Nanobody design against a Spiroplasma BspA family protein

The chemical problem at this site was to cover exposed aromatic and aliphatic side chains while satisfying the aspartates and asparagines scattered among them, nearly all on loops. The target was a BspA family leucine-rich repeat surface protein from an unclassified Spiroplasma, possibly a single domain of it, and the binder was a 123-residue nanobody. All structures and outcomes came from computation, and no experiment has confirmed them.

Target sequence: MSKTNVYQKIVLKRVAIPDLSKWNVEKVIDMRSMFAGAEKFNQDLSDWDTSNVKDMNFMFYDAKKFNQDLSVWKVEKVIEYIDFFWNSGVTDIKKMPKFNN

Starting nanobody: QVQLQESGGGLVQAGGSLRLSCAASERTLSKYAIGWFRQAPGREREFLAQINWSYGMTYYAESVKDRTTISRDNAKNTVYLEMNNLNADDTGIYFCAARSPRGISTPDDYAYWGQGTQVTVSS

Here is the predicted structure of the unmutated complex.
């Protein structure tokens, strides 16, 4: 099975993009690449409970229009966040989740 | 810190291809994203492509994506740039560079640079 990310699976099936802000993600551990390449995505995800996530590598990689403030995310368990905002719409480092070193 | 050495430049015919190598020091590239840039005479340095070493994630500048491939060889600690269908506008000095992938990441974050290799495209 392809390891296509969640956003790509929605687009490939030609499903209308739902309001993701209401999704319950409290038990999610792995968000690697979830919105990588999501060129038009810009929903406010600040209310997501990310407290159990361990991997955010490439989460918004090349998400060109994404520009939301994620500084309130609970990321104490995140150990991987490579290129989290690479080439996204976010240019203000204050919007970055407060990742541990 | 990482030390980088480019090779594979030289004279190439228009319509031809180039294959450049970027060899890193004995220290591993696993902590870096590696990019290729070029600088034509009198112009600003232009980002071409990048690869995250550990994960193989690639990104290409729109202007060259249709004819460019970046790749890596773990055994040789080397990153390659291939570009096809060359023309005179591709003449310039080609640089490889490395950056940490953990900040706000843009092409301006590349901190470690090779010396460059000249590519000249002739008719």
């Amino acid at each position: 099975m392809s390891k296509t990310n969640v956003y790509q699976k929605i687009v490939l099936k030609r499903v209308a993009i739902p309001d993701l802000s209401k999704w319950n993600v409290e038990k999610v551990i792995d968000m690697r690449s979830m919105f990588a390449g999501a060129e038009k995505f810009n929903q406010d995800l600040s209310d997501w409970d990310t407290s159990n996530v361990k991997d955010m590598n490439f989460m918004f990689y090349d998400a060109k229009k994404f520009n939301q403030d994620l500084s309130v995310w609970k990321v104490e368990k995140v150990i991987e966040y490579i290129d989290f905002f690479w080439n996204s719409g976010v240019t203000d480092i204050k919007k970055m989740p407060k990742f541990n070193n | 810190q990482v030390q980088l050495q480019e090779s594979g430049g030289g004279l190439v015919q228009a319509g031809g291809s180039l294959r450049l190598s970027c060899a890193a020091s004995e220290r591993t590239l696993s902590k870096y994203a590696i990019g290729w840039f070029r600088q034509a005479p009198g112009r600003e340095r232009e980002f071409l492509a990048q690869i995250n070493w550990s994960y193989g994630m690639t990104y290409y500048a729109e202007s060259v994506k249709d004819r460019t491939t970046i790749s890596r060889d773990n055994a040789k600690n080397t990153v390659y740039l291939e570009m096809n269908n060359l023309n005179a506008d591709d003449t310039g000095i080609y640089f490889c560079a490395a950056r940490s992938p953990r900040g706000i990441s843009t092409p301006d974050d590349y901190a470690y640079w090779g010396q460059g290799t000249q590519v000249t495209v002739s008719s």

Numbering runs sequentially along each chain and follows no antibody scheme. At the start, the binder's CDR2 lay against the target's Asn57, Phe58, Tyr61 and Trp86, while CDR3 ran from Tyr81 to Met96. Each mutant was compared with the incumbent, the best design up to that point, and every swap was in the binder.

1. R99G was predicted to be damaging. In CDR3, Arg99 had formed a salt bridge with the target's Asp83 and rested against Trp86. Glycine could supply neither charge nor bulk, which probably explains why the mutant could not be placed reliably on the target.

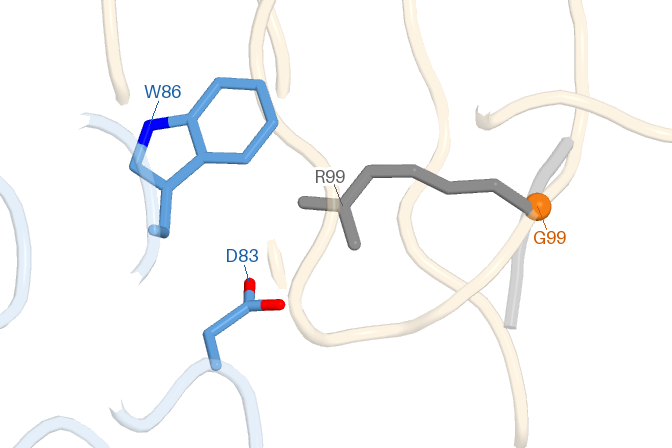
R99G beside target Asp83 and Trp86, with the old side chain gray, the new one orange and target residues blue. Each close-up shows one of several predicted models, with close polar atoms joined by dashes; only those that persist from model to model count as bonds in the text.

2. Y59H left predicted binding about the same. Tyr59 in CDR2 had touched the target's Tyr61, Asp62, Trp86 and Asn87, hydrogen bonding to the last. The smaller histidine ring reached only Trp86, so the other contacts appeared dispensable. The incumbent stayed.

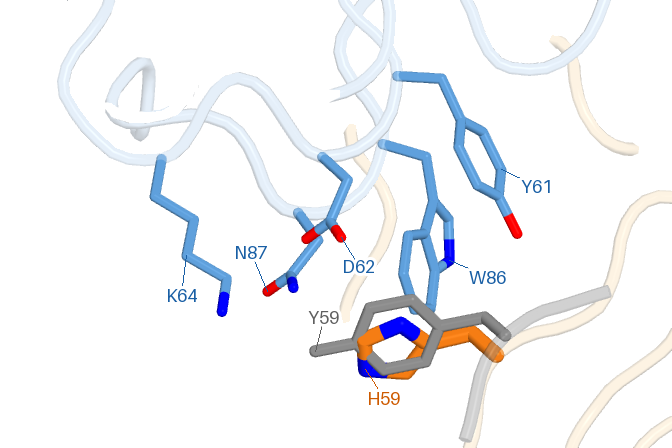
Y59H with target Tyr61, Asp62, Trp86 and Asn87.

3. M57L/I104G was expected to be a weaker binder. Met57 in CDR2 had covered the target's Phe58 and Tyr61, and Ile104 in CDR3 had met Ile93 and Met96. The mutant's position on the target was uncertain. Glycine removed a whole hydrophobic side chain and was the likelier cause, though this pair alone could not establish that.

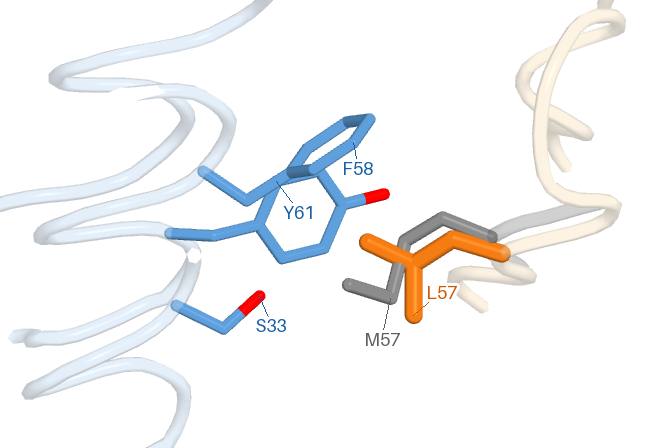
M57L near target Phe58 and Tyr61.

4. With Q50W, computed binding went down. Gln50 in CDR2 had hydrogen bonded to the target's Tyr61 and lain against Trp86. No dependable arrangement emerged for the mutant, perhaps because a rigid indole was too large to replace a slender amide between those rings.

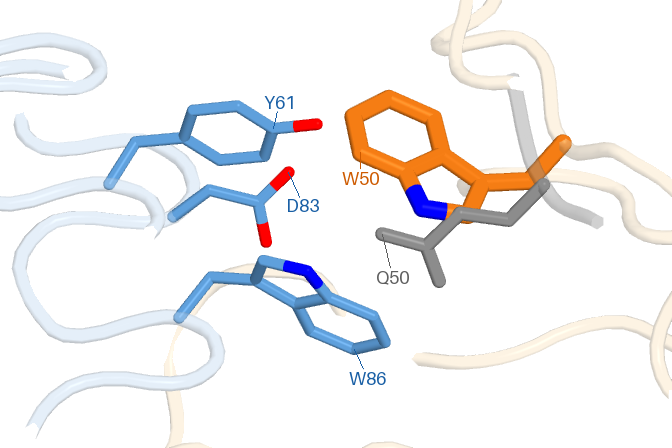
Q50W with target Tyr61, Asp83 and Trp86.

5. P101K was inferior by the score. Pro101 in CDR3 had sat against the target's Ile82 and made a backbone-to-backbone hydrogen bond with Asp83. The mutant's placement was unresolved, but a long, charged lysine may have fitted poorly where the two main chains came so close.

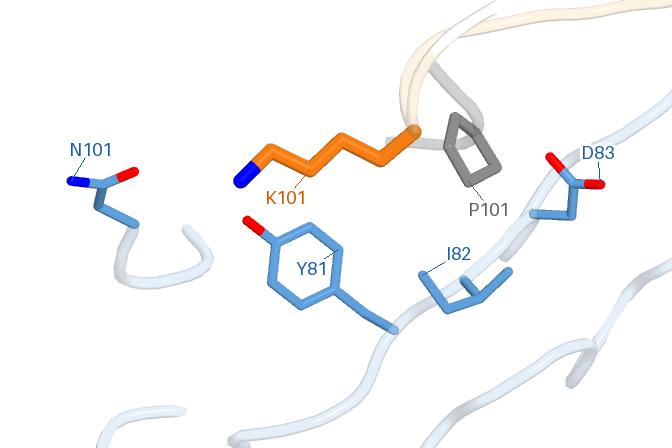
P101K near target Tyr81, Ile82 and Asp83.

6. Y59D was predicted to be tolerated, without displacing the incumbent. Aspartate kept the contact with the target's Tyr61 and hydrogen bonded to Trp86, but lost Asn87 and brought its negative charge near Asp62. Gains and losses may have cancelled. As with histidine, the position seemed permissive.

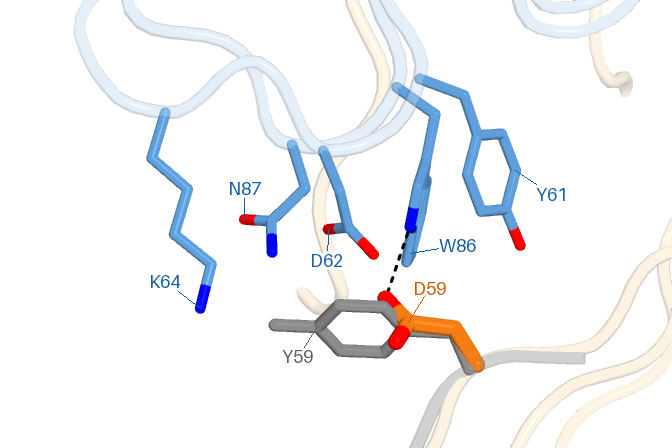
Y59D with target Tyr61, Asp62, Trp86 and Asn87.

7. Predicted binding was weaker for R102E. Arg102 in CDR3 had lain against the target's Tyr81, and the mutant gave no trustworthy complex. Arginine suits an aromatic neighbor, whereas glutamate is shorter and might also have been repelled by the nearby target Glu80.

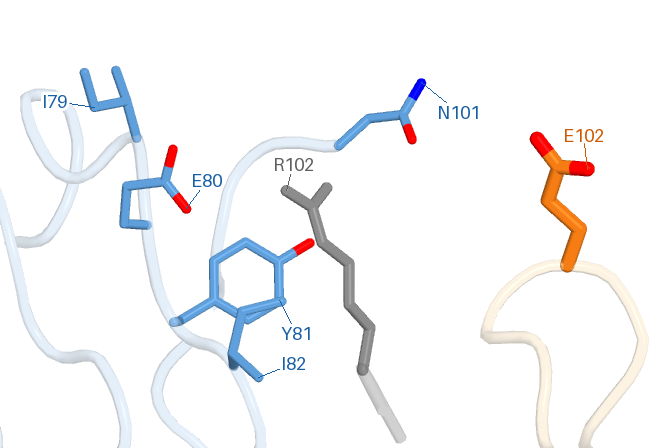
R102E near target Glu80, Tyr81 and Ile82.

8. R99K/G103A lowered computed binding. Arg99 had engaged the target's Asp83 and Trp86, while Gly103 only grazed Met96. The new contacts could not be determined. Lysine preserved the charge but lacked arginine's flat guanidinium group, and alanine could have restricted the loop, so either swap might have been responsible.

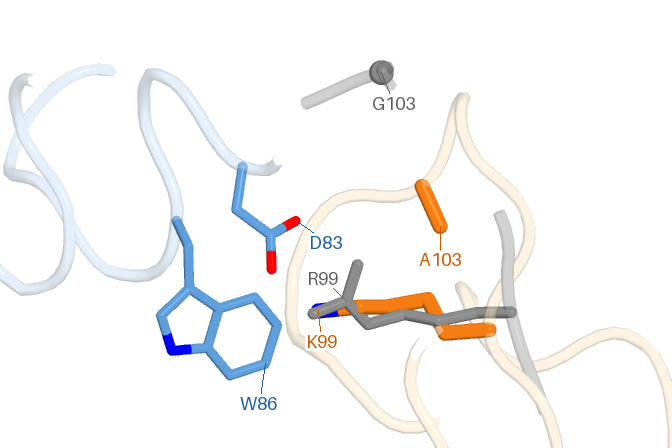
R99K/G103A with target Asp83 and Trp86.

9. S105K made little difference to predicted binding. Ser105 in CDR3 had hydrogen bonded to the target's Asp83, touched Trp86 and paired its backbone with that of Asn87. Lysine merely brushed Trp86 and Asn87, and the contacts did not explain why the loss cost so little. The swap was not kept.

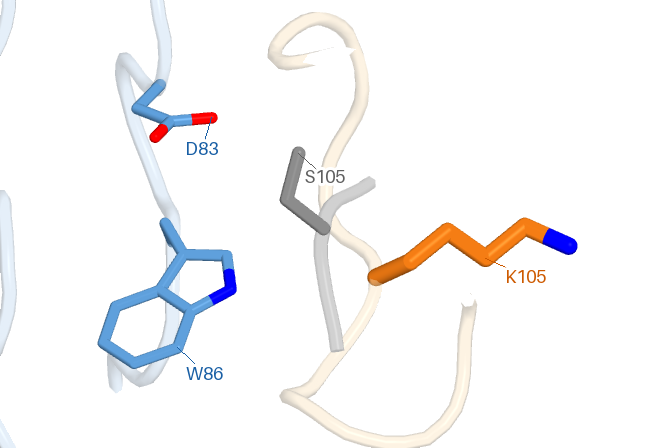
S105K beside target Asp83 and Trp86.

10. P101T/T106S was expected to be a stronger binder and became the incumbent. Thr101 retained proline's contact with the target's Ile82 and the backbone bond to Asp83, and now packed against Asp83 too. Ser106 remained peripheral, skimming Asn87 as well as Trp86. Elsewhere in CDR3, Ile104 gained the target's Val90 and Thr91, while Ser105 stopped packing against Trp86. The loop may have settled into a closer fit, but neither swap could be credited alone.

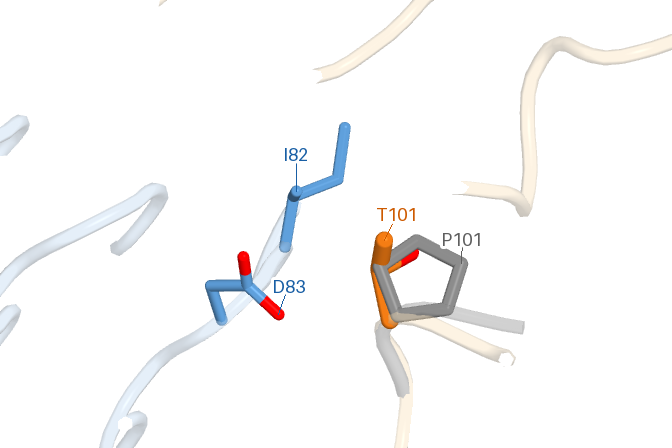
P101T with target Ile82 and Asp83.

11. M57L by itself was predicted to be neutral and was not adopted. Leucine covered the target's Phe58 and Tyr61 as methionine had, and also reached Met1. Either hydrophobic side chain seemed adequate, which pointed toward I104G as the liability in the third mutant, although the background had since changed.

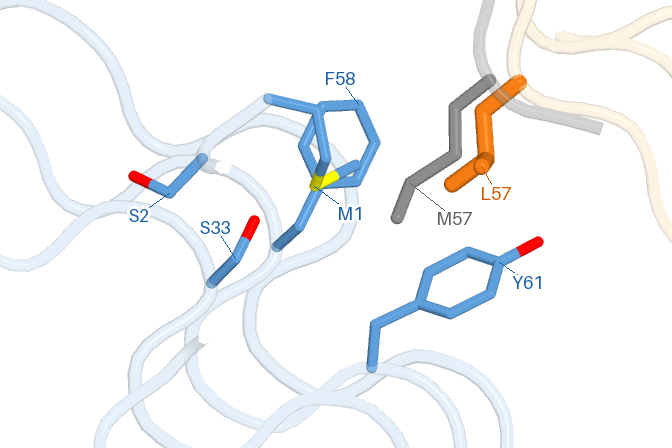
M57L with target Met1, Phe58 and Tyr61.

12. Computed binding hardly moved with S100D. Neither serine nor aspartate at this CDR3 position made a lasting contact with the target, so the added charge had no evident partner. The incumbent was retained.

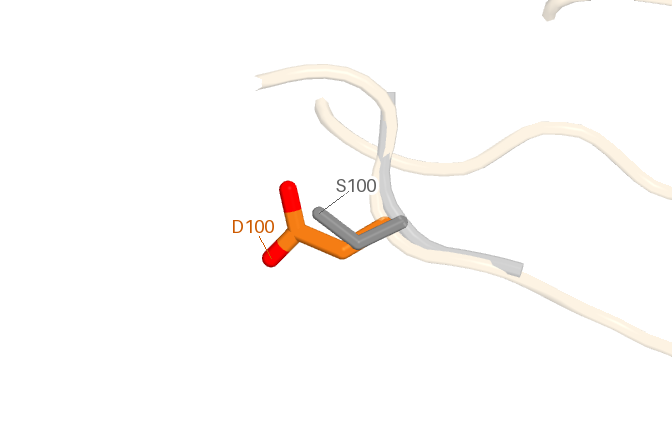
S100D, with no target residue close enough to be drawn.

13. S105T was predicted to be severely damaging. In the incumbent, Ser105 held a backbone hydrogen bond to the target's Asn87, whereas the mutant had no well-defined place on the target. Since lysine had been tolerated in the starting design, size alone was an unlikely cause. Threonine's branch next to the main chain may have disturbed the local backbone geometry.

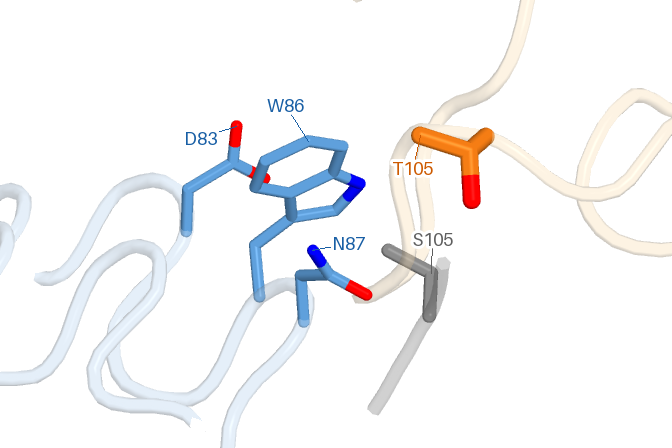
S105T near target Asp83, Trp86 and Asn87.

14. P107R was predicted to be advantageous and was carried forward. Both the old proline and the new arginine in CDR3 leaned on the target's Trp86. Arginine can form a cation–π interaction with an indole, and removing proline frees the backbone. Either could have helped, but the unchanged contact partner did not distinguish them.

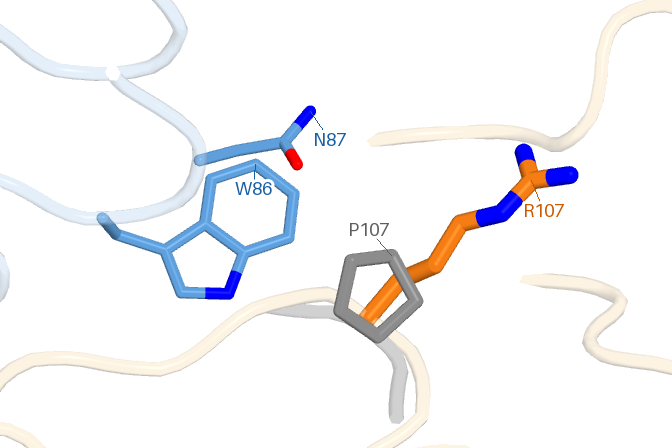
P107R with target Trp86 and Asn87.

15. K31L/T101Y was expected to be a much weaker binder. Position 31 in CDR1 had no stable target contact before or after. Tyr101 still touched the target's Ile82 but lost both the packing and the backbone bond with Asp83, and Ile104 lost Met96. The bulky ring probably displaced CDR3, in line with the lysine result, although K31L could not be excluded.

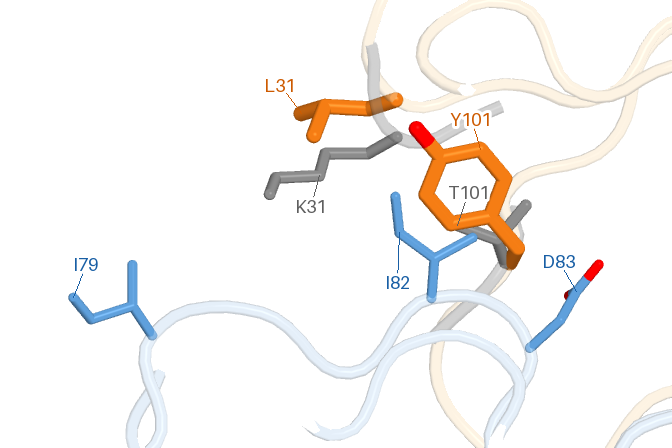
K31L/T101Y with target Ile82 and Asp83.

16. M57L, now on the incumbent carrying Arg107, was again about level by the score. Leucine matched methionine's contacts with the target's Phe58 and Tyr61, reinforcing the view that the two were interchangeable here. Met57 stayed.

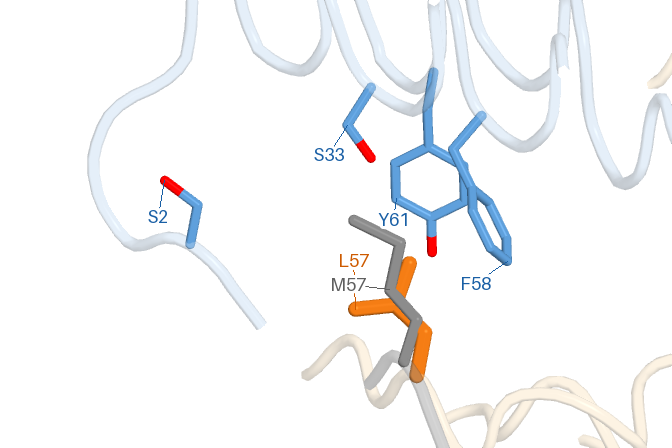
M57L beside target Phe58 and Tyr61.

17. Computed binding fell steeply with S54F/R99Y. Ser54 in CDR2 had just reached the target's Ile82, and phenylalanine found no consistent partner. Tyr99 touched and hydrogen bonded to both Asp83 and Trp86, but could not form the salt bridge. The binder's Asn52 also lost its hydrogen bond to Asp83, and Tyr55 its contact with Arg32. Neutral contacts were probably a poor substitute for arginine, though S54F may have contributed.

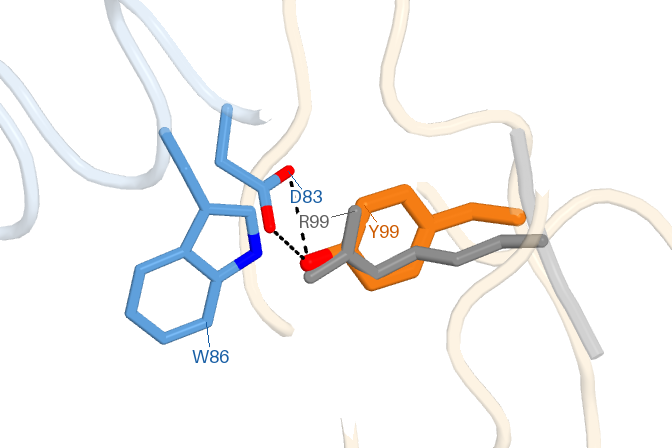
R99Y with target Asp83 and Trp86.

18. S30D was predicted to be tolerated, with no gain to carry forward. Ser30 in CDR1 had made only glancing contact with the target's Ile82, and aspartate made none that persisted, so little appeared to be at stake.

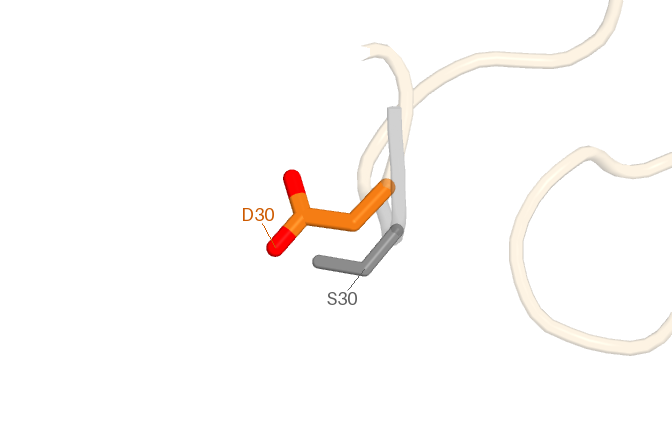
S30D, with no target residue near enough to be drawn.

19. Predicted binding was stronger with A111D, which became the incumbent. Neither alanine nor aspartate at this CDR3 position touched the target steadily, so contacts did not account for the gain. An indirect effect on the loop's shape or charge was possible.

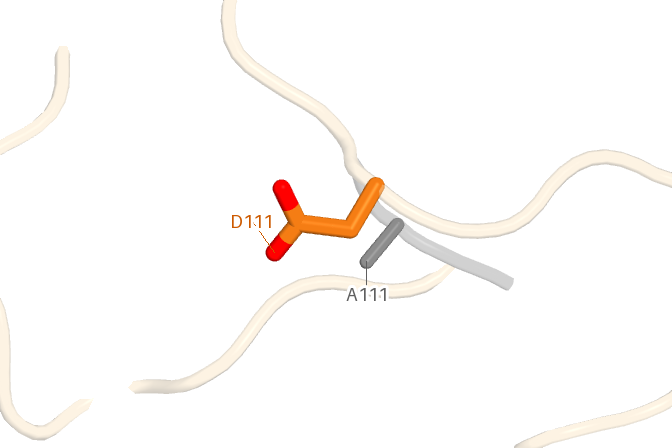
A111D, with no target residue within drawing range.

The best design overall carried P101T/T106S/P107R/A111D, all in CDR3. It was expected to be a much stronger binder than the start, although its modelled interface was only moderately certain.

Final nanobody: QVQLQESGGGLVQAGGSLRLSCAASERTLSKYAIGWFRQAPGREREFLAQINWSYGMTYYAESVKDRTTISRDNAKNTVYLEMNNLNADDTGIYFCAARSTRGISSRDDYDYWGQGTQVTVSS

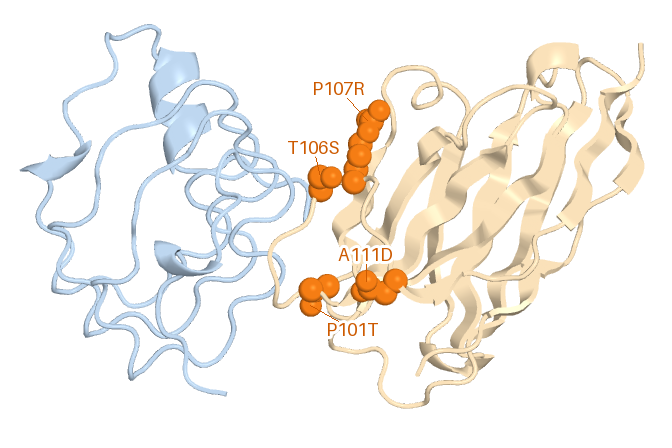
The whole final complex, with the target pale blue, the binder pale orange and side chains that differ from the start as orange spheres.

The predictions favored a binder organized around the target's Asp83 and Trp86. Arg99 engaged both, and every mutant that replaced it fared worse. Arginine was also preferred over proline at binder position 107, against Trp86, and over glutamate at 102, against Tyr81. Position 101 appeared to need a compact residue such as threonine that preserved the backbone bond to Asp83, while serine at 105 maintained the one to Asn87. Ile104 supplied hydrophobic bulk against the target's Phe85, Val90, Thr91, Ile93 and Met96.

In CDR2, the predictions supported a slim polar Gln50 by the target's Tyr61 and Trp86, and either methionine or leucine at 57 over Phe58 and Tyr61. The binder's Asn52 and Tyr55 also covered Phe58 but were never varied. Binder positions 30, 59 and 100 accepted the swaps tried, and Asp111 was favored without direct contact. The computed results argued against tryptophan at 50, long or bulky residues at 101, glutamate at 102, threonine at 105 and probably glycine at 104.